A lone methionine sits midway along a β-strand of the target, a thioesterase from Mycobacteriales (the sequence may be just one domain of it). This strand, a neighboring helix and the surrounding loops form the site for a 63-residue minibinder. The complexes described here are models, and each binding outcome is a prediction drawn from them, not a measurement.

Target sequence: MTYVGEGTTYRVSVPVRWSDMDVFHHINHARMVTLLEEARIPWLLAPGRPTANLGRGAVVVEMTVRYRGQLRHVDGPLAVDMWVEKLRSADWTIGYEVRPNGADITTKPSVTASMQLAAFDLDTQRLRRLTPEERDFLSQYLRA

Starting binder: SDFDRFRATLEVTVTKTPDGGYDVEVHVKFLNPGSPASRPHYREVLKEVKDQLDKLNALLFSN

A model of the two together, with the target as the first chain:
């Protein structure tokens, strides 16, 4: 069955460390990229998850991060909402929205991002197709 | 460095918004990310991208 979605958004709480702030008292742009990379772990890479093998078997192809508002340690743990923007045979794109702690999904996000990932076979070190199980799981979160 | 074996482009756009803030847009594209020759250095390239974003952060806030 093809997933048809106005799909489910997956929300995680991402802790902010004091050291994630710069001398300007905001979470550093580079640290935000790291936080986004970590946010997908409980969603996609947890043991037993159909997509768990993509942890070491995927590479970032392209990403865009838009910083629209400042976030601070006091705004943590951050609400990070994730979904699938595009799903193809060998790659997928994660959409991100980041908000301060406790903000609902209708609040204007402080940071948005799009991260395209490609699957690869660890043994051959070449691009591979997503498995049916991987694709079925990702399709649950597919959004327009 | 090993950057030449796995390359990325980094584009940054800073736009002042009508409400007095800044939109910062960062676009990173990894070249040949599936290539066996490039992949051993992927994390090094990613770290270099993050280092450039750290420098950008300092420049934008002028301290």

The binder's second strand pairs backbone to backbone with the target strand: binder Val24, Val26, Val28 and Phe30 meet target Tyr67, Val65, Met63 and Val61, respectively. The binder's helix lies against the target helix running from His29 to Glu37. Each step mutates the best design so far and is compared with it.

## Step 1: V26N/R39H/Y42V

Binder Val26 pairs with target Val65. In the binder helix, Arg39 rests on target Phe120, and Tyr42 packs and hydrogen-bonds against target Val60. Computed binding goes down sharply, and the model cannot place the binder with confidence. Asparagine suits a strand poorly and valine lacks tyrosine's reach, but the cause cannot be isolated.

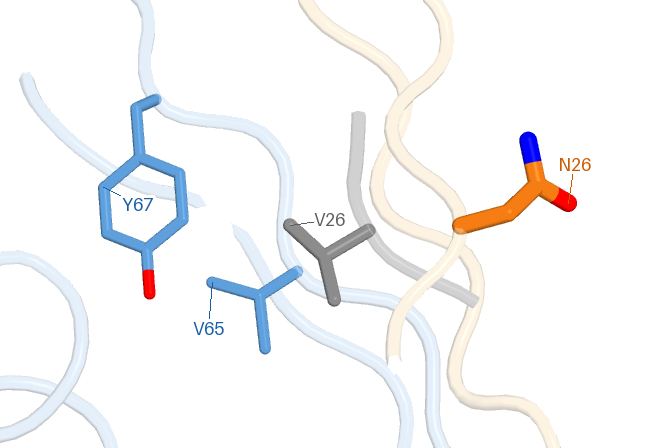
V26N, laid onto the earlier pose, near target Val65 and Tyr67, with the old side chain gray, the new one orange and target residues blue. The close-ups each come from a single predicted structure, whose polar contacts are dashed; the text goes by what most predictions agree on, which may be fewer bonds.

## Step 2: D23L/V26W/Y42F

Binder Asp23 lies against target Arg68, while binder Val26 and Tyr42 hold target Val65 and Val60 as before. This variant ranks far lower, again without a reliable pose. Tryptophan may be too bulky between the paired strand and the target helix, though the lost acid or hydroxyl could also matter.

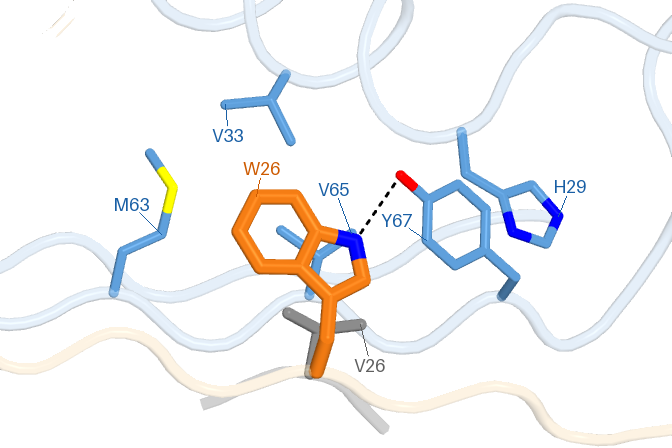
V26W among target His29, Val33, Met63, Val65 and Tyr67.

## Step 3: S35E/L46M/N57S

The binder's loop residue Ser35 has no lasting contact. In its helix, Leu46 grazes target Glu37 and Met63, and Asn57 hydrogen-bonds to target Asp22 and His29. The variant is predicted to bind more tightly and is carried forward. Binder Met46 packs on target Met63, Ser57 keeps a bond to target His29, and Glu35 stays free. Flexible methionine and compact serine may seat the helix better.

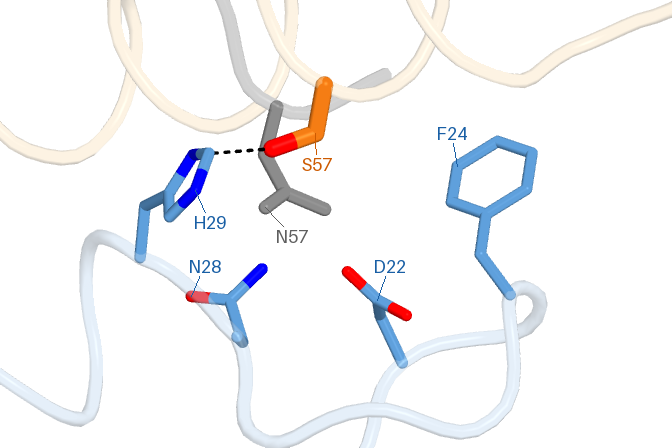
N57S beside target Asp22, Phe24, Asn28 and His29.

## Step 4: P36S/A37F/R43E

Binder Pro36 and Ala37, in the loop, and Arg43, in the helix, make no sustained target contact. Computed binding hardly moves, so the mutations are set aside. Binder Phe37 and Tyr42 now pack on target Val59, but this extra hydrophobic contact brings no net gain.

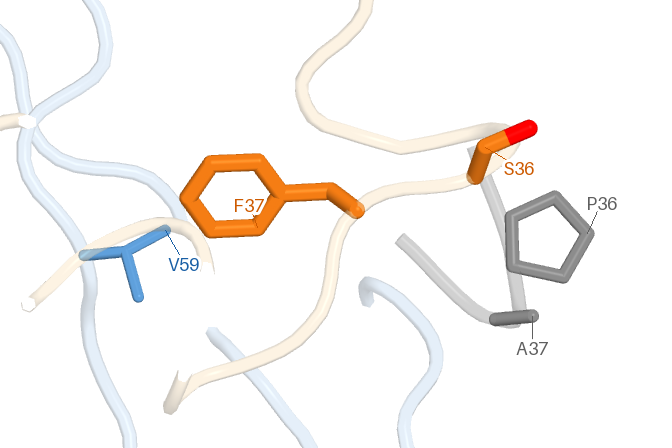
A37F and P36S near target Val59, with the old binder laid onto the new pose.

## Step 5: P33S

Pro33, in the binder loop, rests on target Val61. The variant ranks about level and is not kept. Ser33 loses that contact, and binder Arg39 leaves target Phe120, which suggests that neither contributes much here.

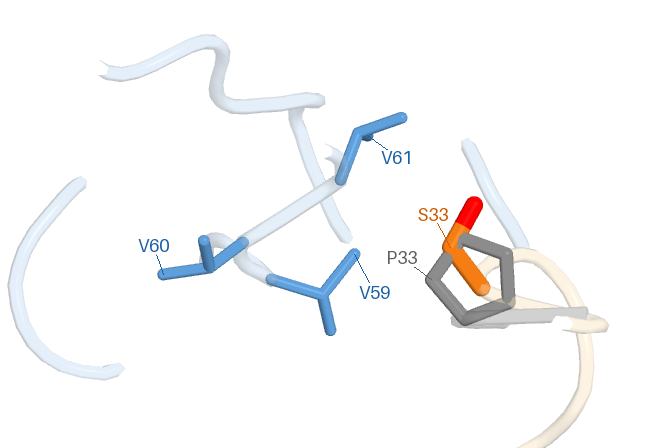
P33S near target Val59, Val60 and Val61.

## Step 6: Y22G/V28L/P33K

On the binder strand, Tyr22 brushes target Tyr67 and Val28 pairs with target Met63, while binder Pro33 touches target Val61. The combination is expected to reduce affinity greatly. Binder Leu28 still pairs with target Met63 and packs on it, Lys33 touches nothing steadily, and Glu25 loses a salt bridge to target Arg68. These contacts hardly explain so large a drop; glycine may destabilize the binder's sheet.

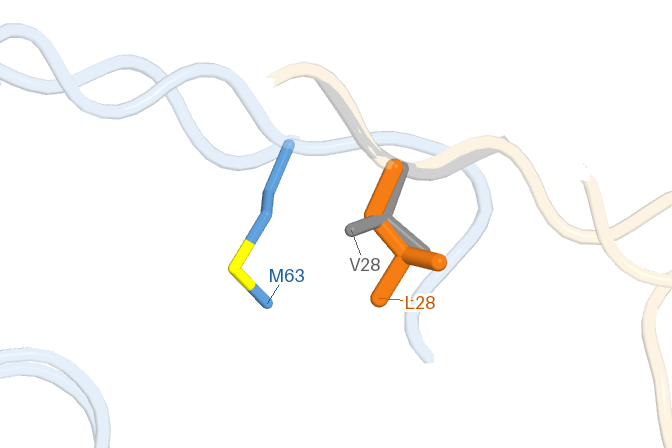
V28L against target Met63.

## Step 7: E25K

Glu25, on the binder strand, packs on target Thr64 and forms salt bridges with target Arg66 and Arg68. With its charge reversed, the design is predicted to bind more weakly. Lys25 turns to target Glu62 and the pose shifts, with binder Tyr22 replacing Val24 opposite target Tyr67. Repulsion from the arginines and attraction to the glutamate probably pull the strand out of register.

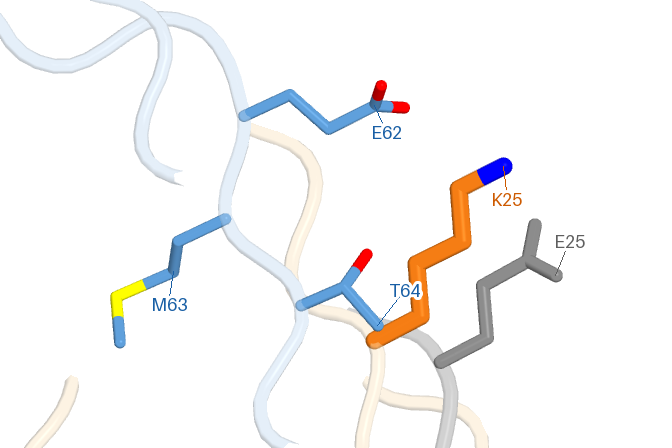
E25K near target Glu62, Met63 and Thr64, with the old binder laid onto the new pose.

## Step 8: R39K

Arg39, in the binder helix, lies on target Phe120. Predicted affinity is essentially unchanged, and arginine stays. Lys39 hydrogen-bonds to the backbone of target Arg56 and Ala58 instead, apparently an even trade.

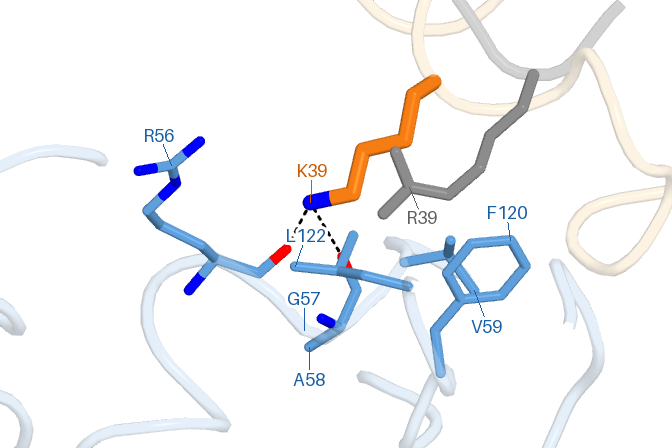
R39K near target Arg56, Ala58 and Phe120.

## Step 9: A37F/R43E

Binder Ala37 and Arg43, both still without steady contacts, change as in step 4, this time with Pro36 retained. Computed binding goes up, giving a new best design so far. Binder Phe37 packs on target Val59 and Phe120 and makes a backbone bond with target Gln125, while binder Glu43 forms a salt bridge with target Arg56. The contrast with step 4 suggests that serine at binder position 36 kept the loop from settling this way.

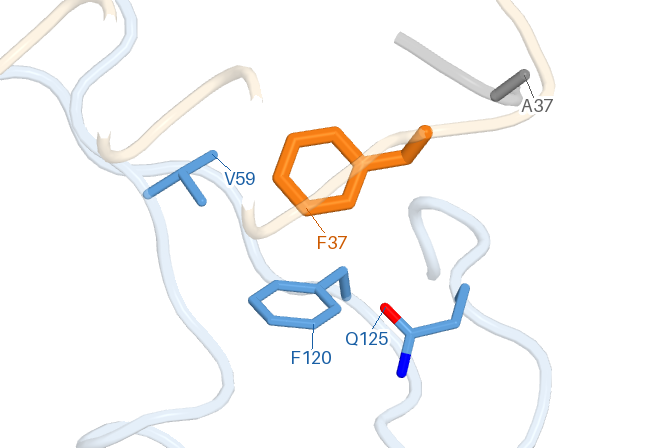
A37F with target Val59, Phe120 and Gln125, the old binder laid onto the new pose.

## Step 10: Y22K/E25H/L53A

Binder Tyr22 skims target Tyr67, and binder Glu25 bridges to target Arg66 and Arg68. Leu53, in the binder helix, covers target His29 and Ala30. The result is predicted to bind far more weakly. Binder His25 bonds to target Glu62, and binder Lys22 and Val24 now pair with target Tyr67 and Val65. This slip resembles step 7 and may be the main cost, though binder Ala53 also gives up target Ala30.

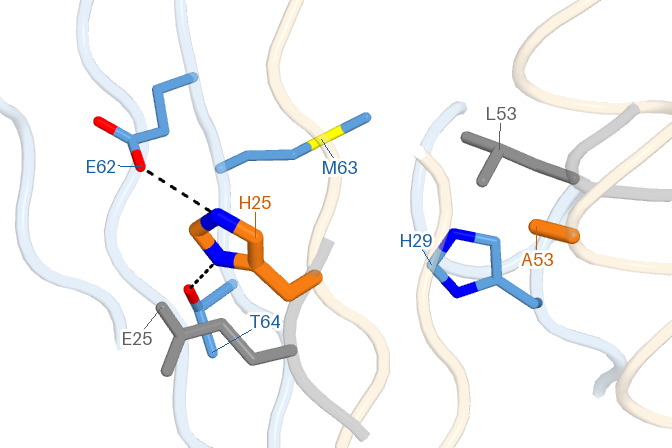
E25H and L53A near target His29, Glu62 and Thr64, with the old binder laid onto the new pose.

## Step 11: D54S

Asp54, in the binder helix, hydrogen-bonds to target Asn28. The mutation is expected to enhance affinity and is kept. Ser54 reaches the same residue through its backbone, and binder Val26 gains packing on target Tyr67, although some other contacts fade. A small neutral side chain is probably easier to bury here than a carboxylate.

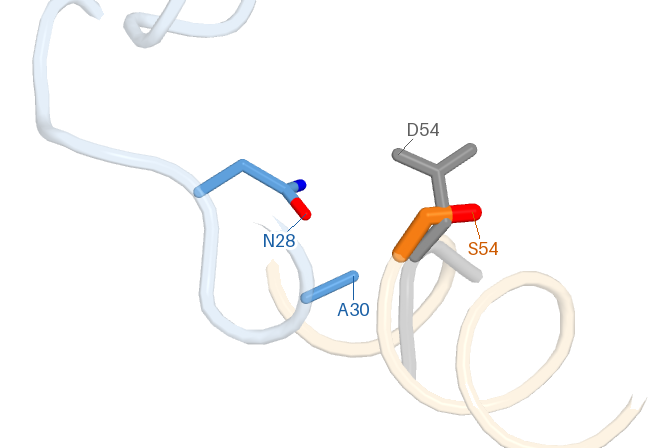
D54S beside target Asn28 and Ala30.

## Step 12: S62H

Ser62, near the binder's C-terminus, only grazes target Phe24. Computed binding holds steady, and serine remains. His62 makes equally faint contact, so this position seems peripheral.

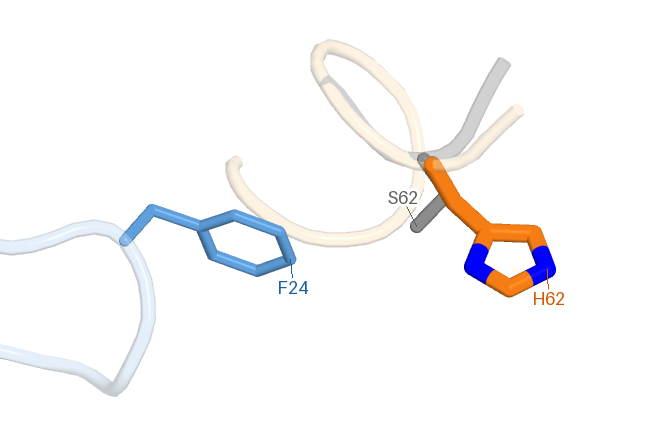
S62H near target Phe24.

## Step 13: K29E/M46F/L53I

Lys29, on the binder strand, lies against target Glu62. In the binder helix, Met46 now touches target Val60 and Leu53 touches target Ala30. The variant ranks lower. Binder Glu29 puts negative charge next to target Glu62. Binder Phe46 spreads over target Val33, Glu37, Val60 and Met63, and Ile53 adds target His29, but binder Lys50 loses packing on the target helix. Repulsion or crowding may outweigh the added contact.

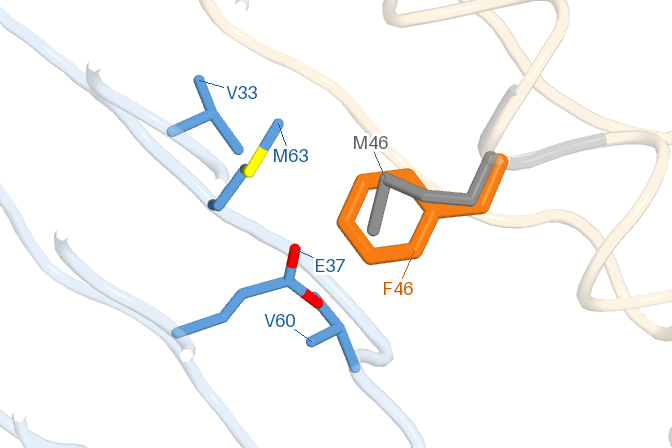
M46F among target Val33, Glu37, Val60 and Met63.

## Step 14: E25Q/E35D/P36Q

Binder Glu25 touches target Thr64 and bridges to target Arg66. In the binder loop, Glu35 is free and Pro36 brushes target Gln125. No real change in affinity is predicted, and none of these is adopted. Binder Gln25 stays on target Thr64, while the new loop residues skim target Arg126. Binder Asp23 takes over the salt bridge to target Arg66, which may be why a neutral position 25 is tolerated.

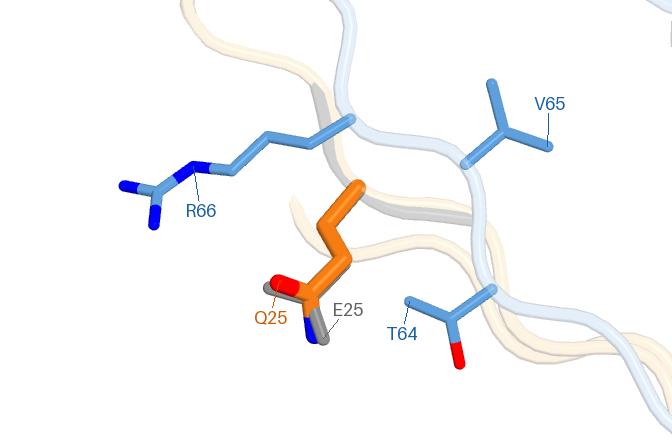
E25Q beside target Thr64, Val65 and Arg66.

## Step 15: P33L/F61Y

Binder Pro33 sits on target Val61, and Phe61, at the end of the binder helix, packs on target Phe24. The pair ranks higher and becomes the best design so far. Both contacts persist, and binder Tyr61 adds a hydrogen bond to target Gln70. A ring with a polar tip plausibly suits this mixed patch, though binder Leu33 may share the credit.

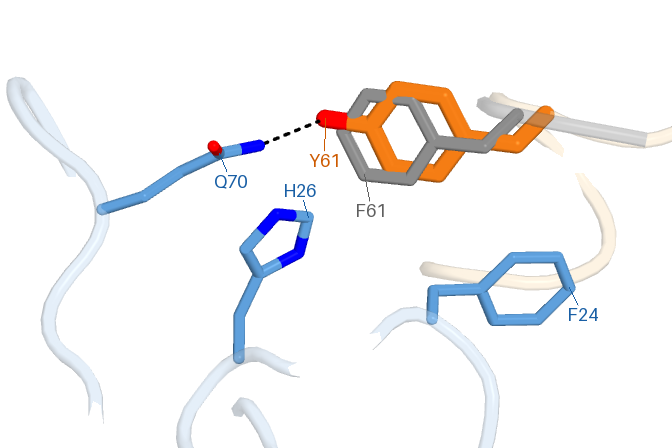
F61Y with target Phe24, His26 and Gln70.

## Step 16: G21D/R39L/A58R

Gly21, on the binder strand, has no steady partner. In the binder helix, Arg39 now bonds to the backbone of target Arg56, and Ala58 touches target Phe24. Together these mutations are expected to enhance affinity, and they are retained. Binder Asp21 hydrogen-bonds to target Gln70, while Arg58 makes little contact. Binder Leu39 packs on target Phe120, and Phe37 extends to target Arg126 and Leu127, so a fuller hydrophobic cluster may be part of the gain.

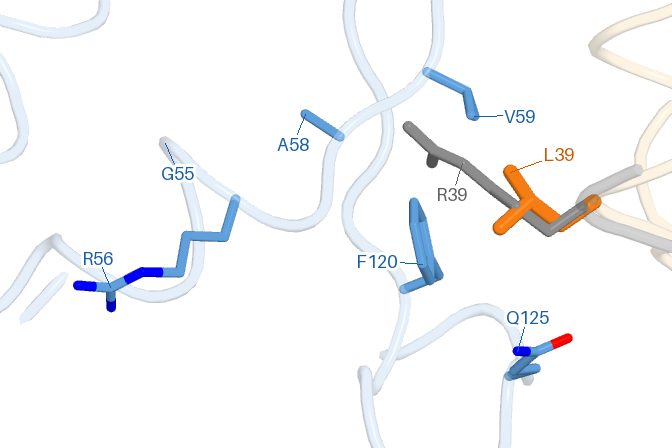
R39L near target Arg56, Val59, Phe120 and Gln125.

## Step 17: V26T/L33F/K50N

Binder Val26 pairs with target Val65 and packs on target Tyr67, while binder Leu33 now only skims target Val59 to Val61. Lys50, in the binder helix, touches target Ala30, bonds to Thr34 and bridges to Glu37. Computed binding falls steeply. Binder Phe33 gains packing that reaches target Ala118 and Leu127, but Thr26 lets go of target Tyr67, and Asn50 barely meets the target helix. Those losses, especially the lysine's polar links, are the likelier cause.

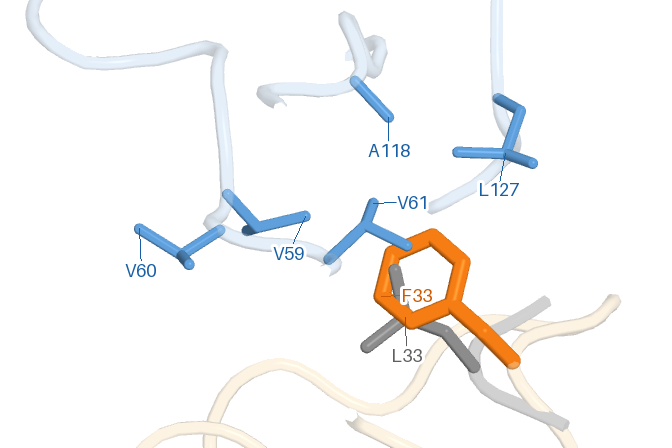
L33F among target Val59, Val61, Ala118 and Leu127.

## Step 18: L39N/L56V/Y61D

Along the binder helix, Leu39 packs on target Phe120, Leu56 on target His29, and Tyr61 on target Phe24 and His26. The variant is predicted to bind more weakly. Binder Asn39 moves to target Leu122, and Val56 loses contact. Binder Asp61 makes new hydrogen bonds but sits close to target Asp22. Like charges and reduced hydrophobic cover probably cost more than those bonds return.

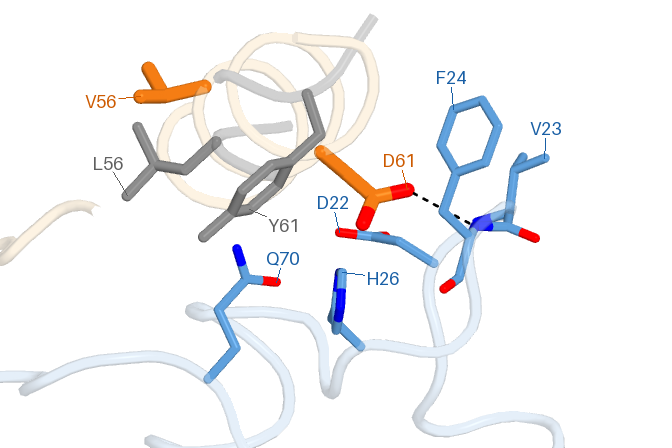
Y61D and L56V near target Asp22, Phe24 and His26, with the old binder laid onto the new pose.

## Step 19: E25Y/L33F/Y61F

Binder Glu25 bridges to target Arg66, Leu33 grazes the target strand, and Tyr61 lies on target Phe24 and His26. Computed binding goes down. All the new rings find packing: Tyr25 on target Thr64 and Arg66, Phe33 on target Val59 and Val61, and Phe61 as far as target His29 and Gln70. Binder Val26 and Phe37 lose some packing, but the contacts offer no clear explanation.

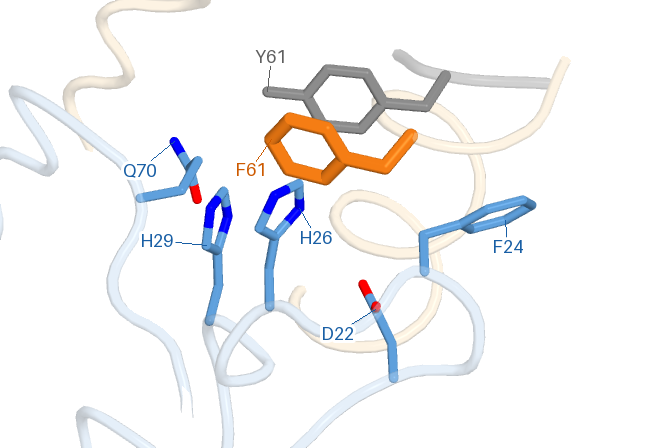
Y61F among target Asp22, Phe24, His26, His29 and Gln70.

## What this target wants

The best design overall comes from step 16. It has a confidently modeled interface and is predicted to bind far more tightly than the start.

Its sequence: SDFDRFRATLEVTVTKTPDGDYDVEVHVKFLNLGEPFSLPHYEEVMKEVKDQLSKLSRLLYSN

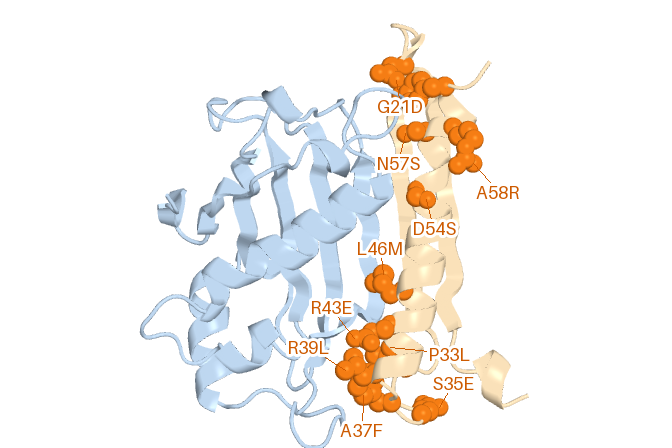
The final complex, with the target pale blue, the binder pale orange and side chains that differ from the start as orange spheres.

The predictions favor a binder strand held in register with target Val61 to Tyr67 by Val24, Val26, Val28 and Phe30. Every variant replacing binder Val26 ranks far lower, although each carries other mutations. Binder position 25 does well with glutamate facing target Arg66 and tolerates glutamine.

Around target Val59, Val60 and Phe120, the models favor hydrophobic binder residues: Phe37, Leu39, Tyr42 and Met46. Along the target helix, they favor a long, positive Lys50 reaching target Thr34 and Glu37, leucines at binder positions 53 and 56, and small serines at 54 and 57. Binder Tyr61 covers target Phe24 and His26, and binder Asp21 bonds to target Gln70. Of the retained mutations, only D54S is tested alone.

The predictions argue against lysine at binder position 25 and, less directly, against histidine there or acids beside target Glu62 and Asp22. They also give no reason to add rings just for more contact, since several variants gain packing and still rank lower.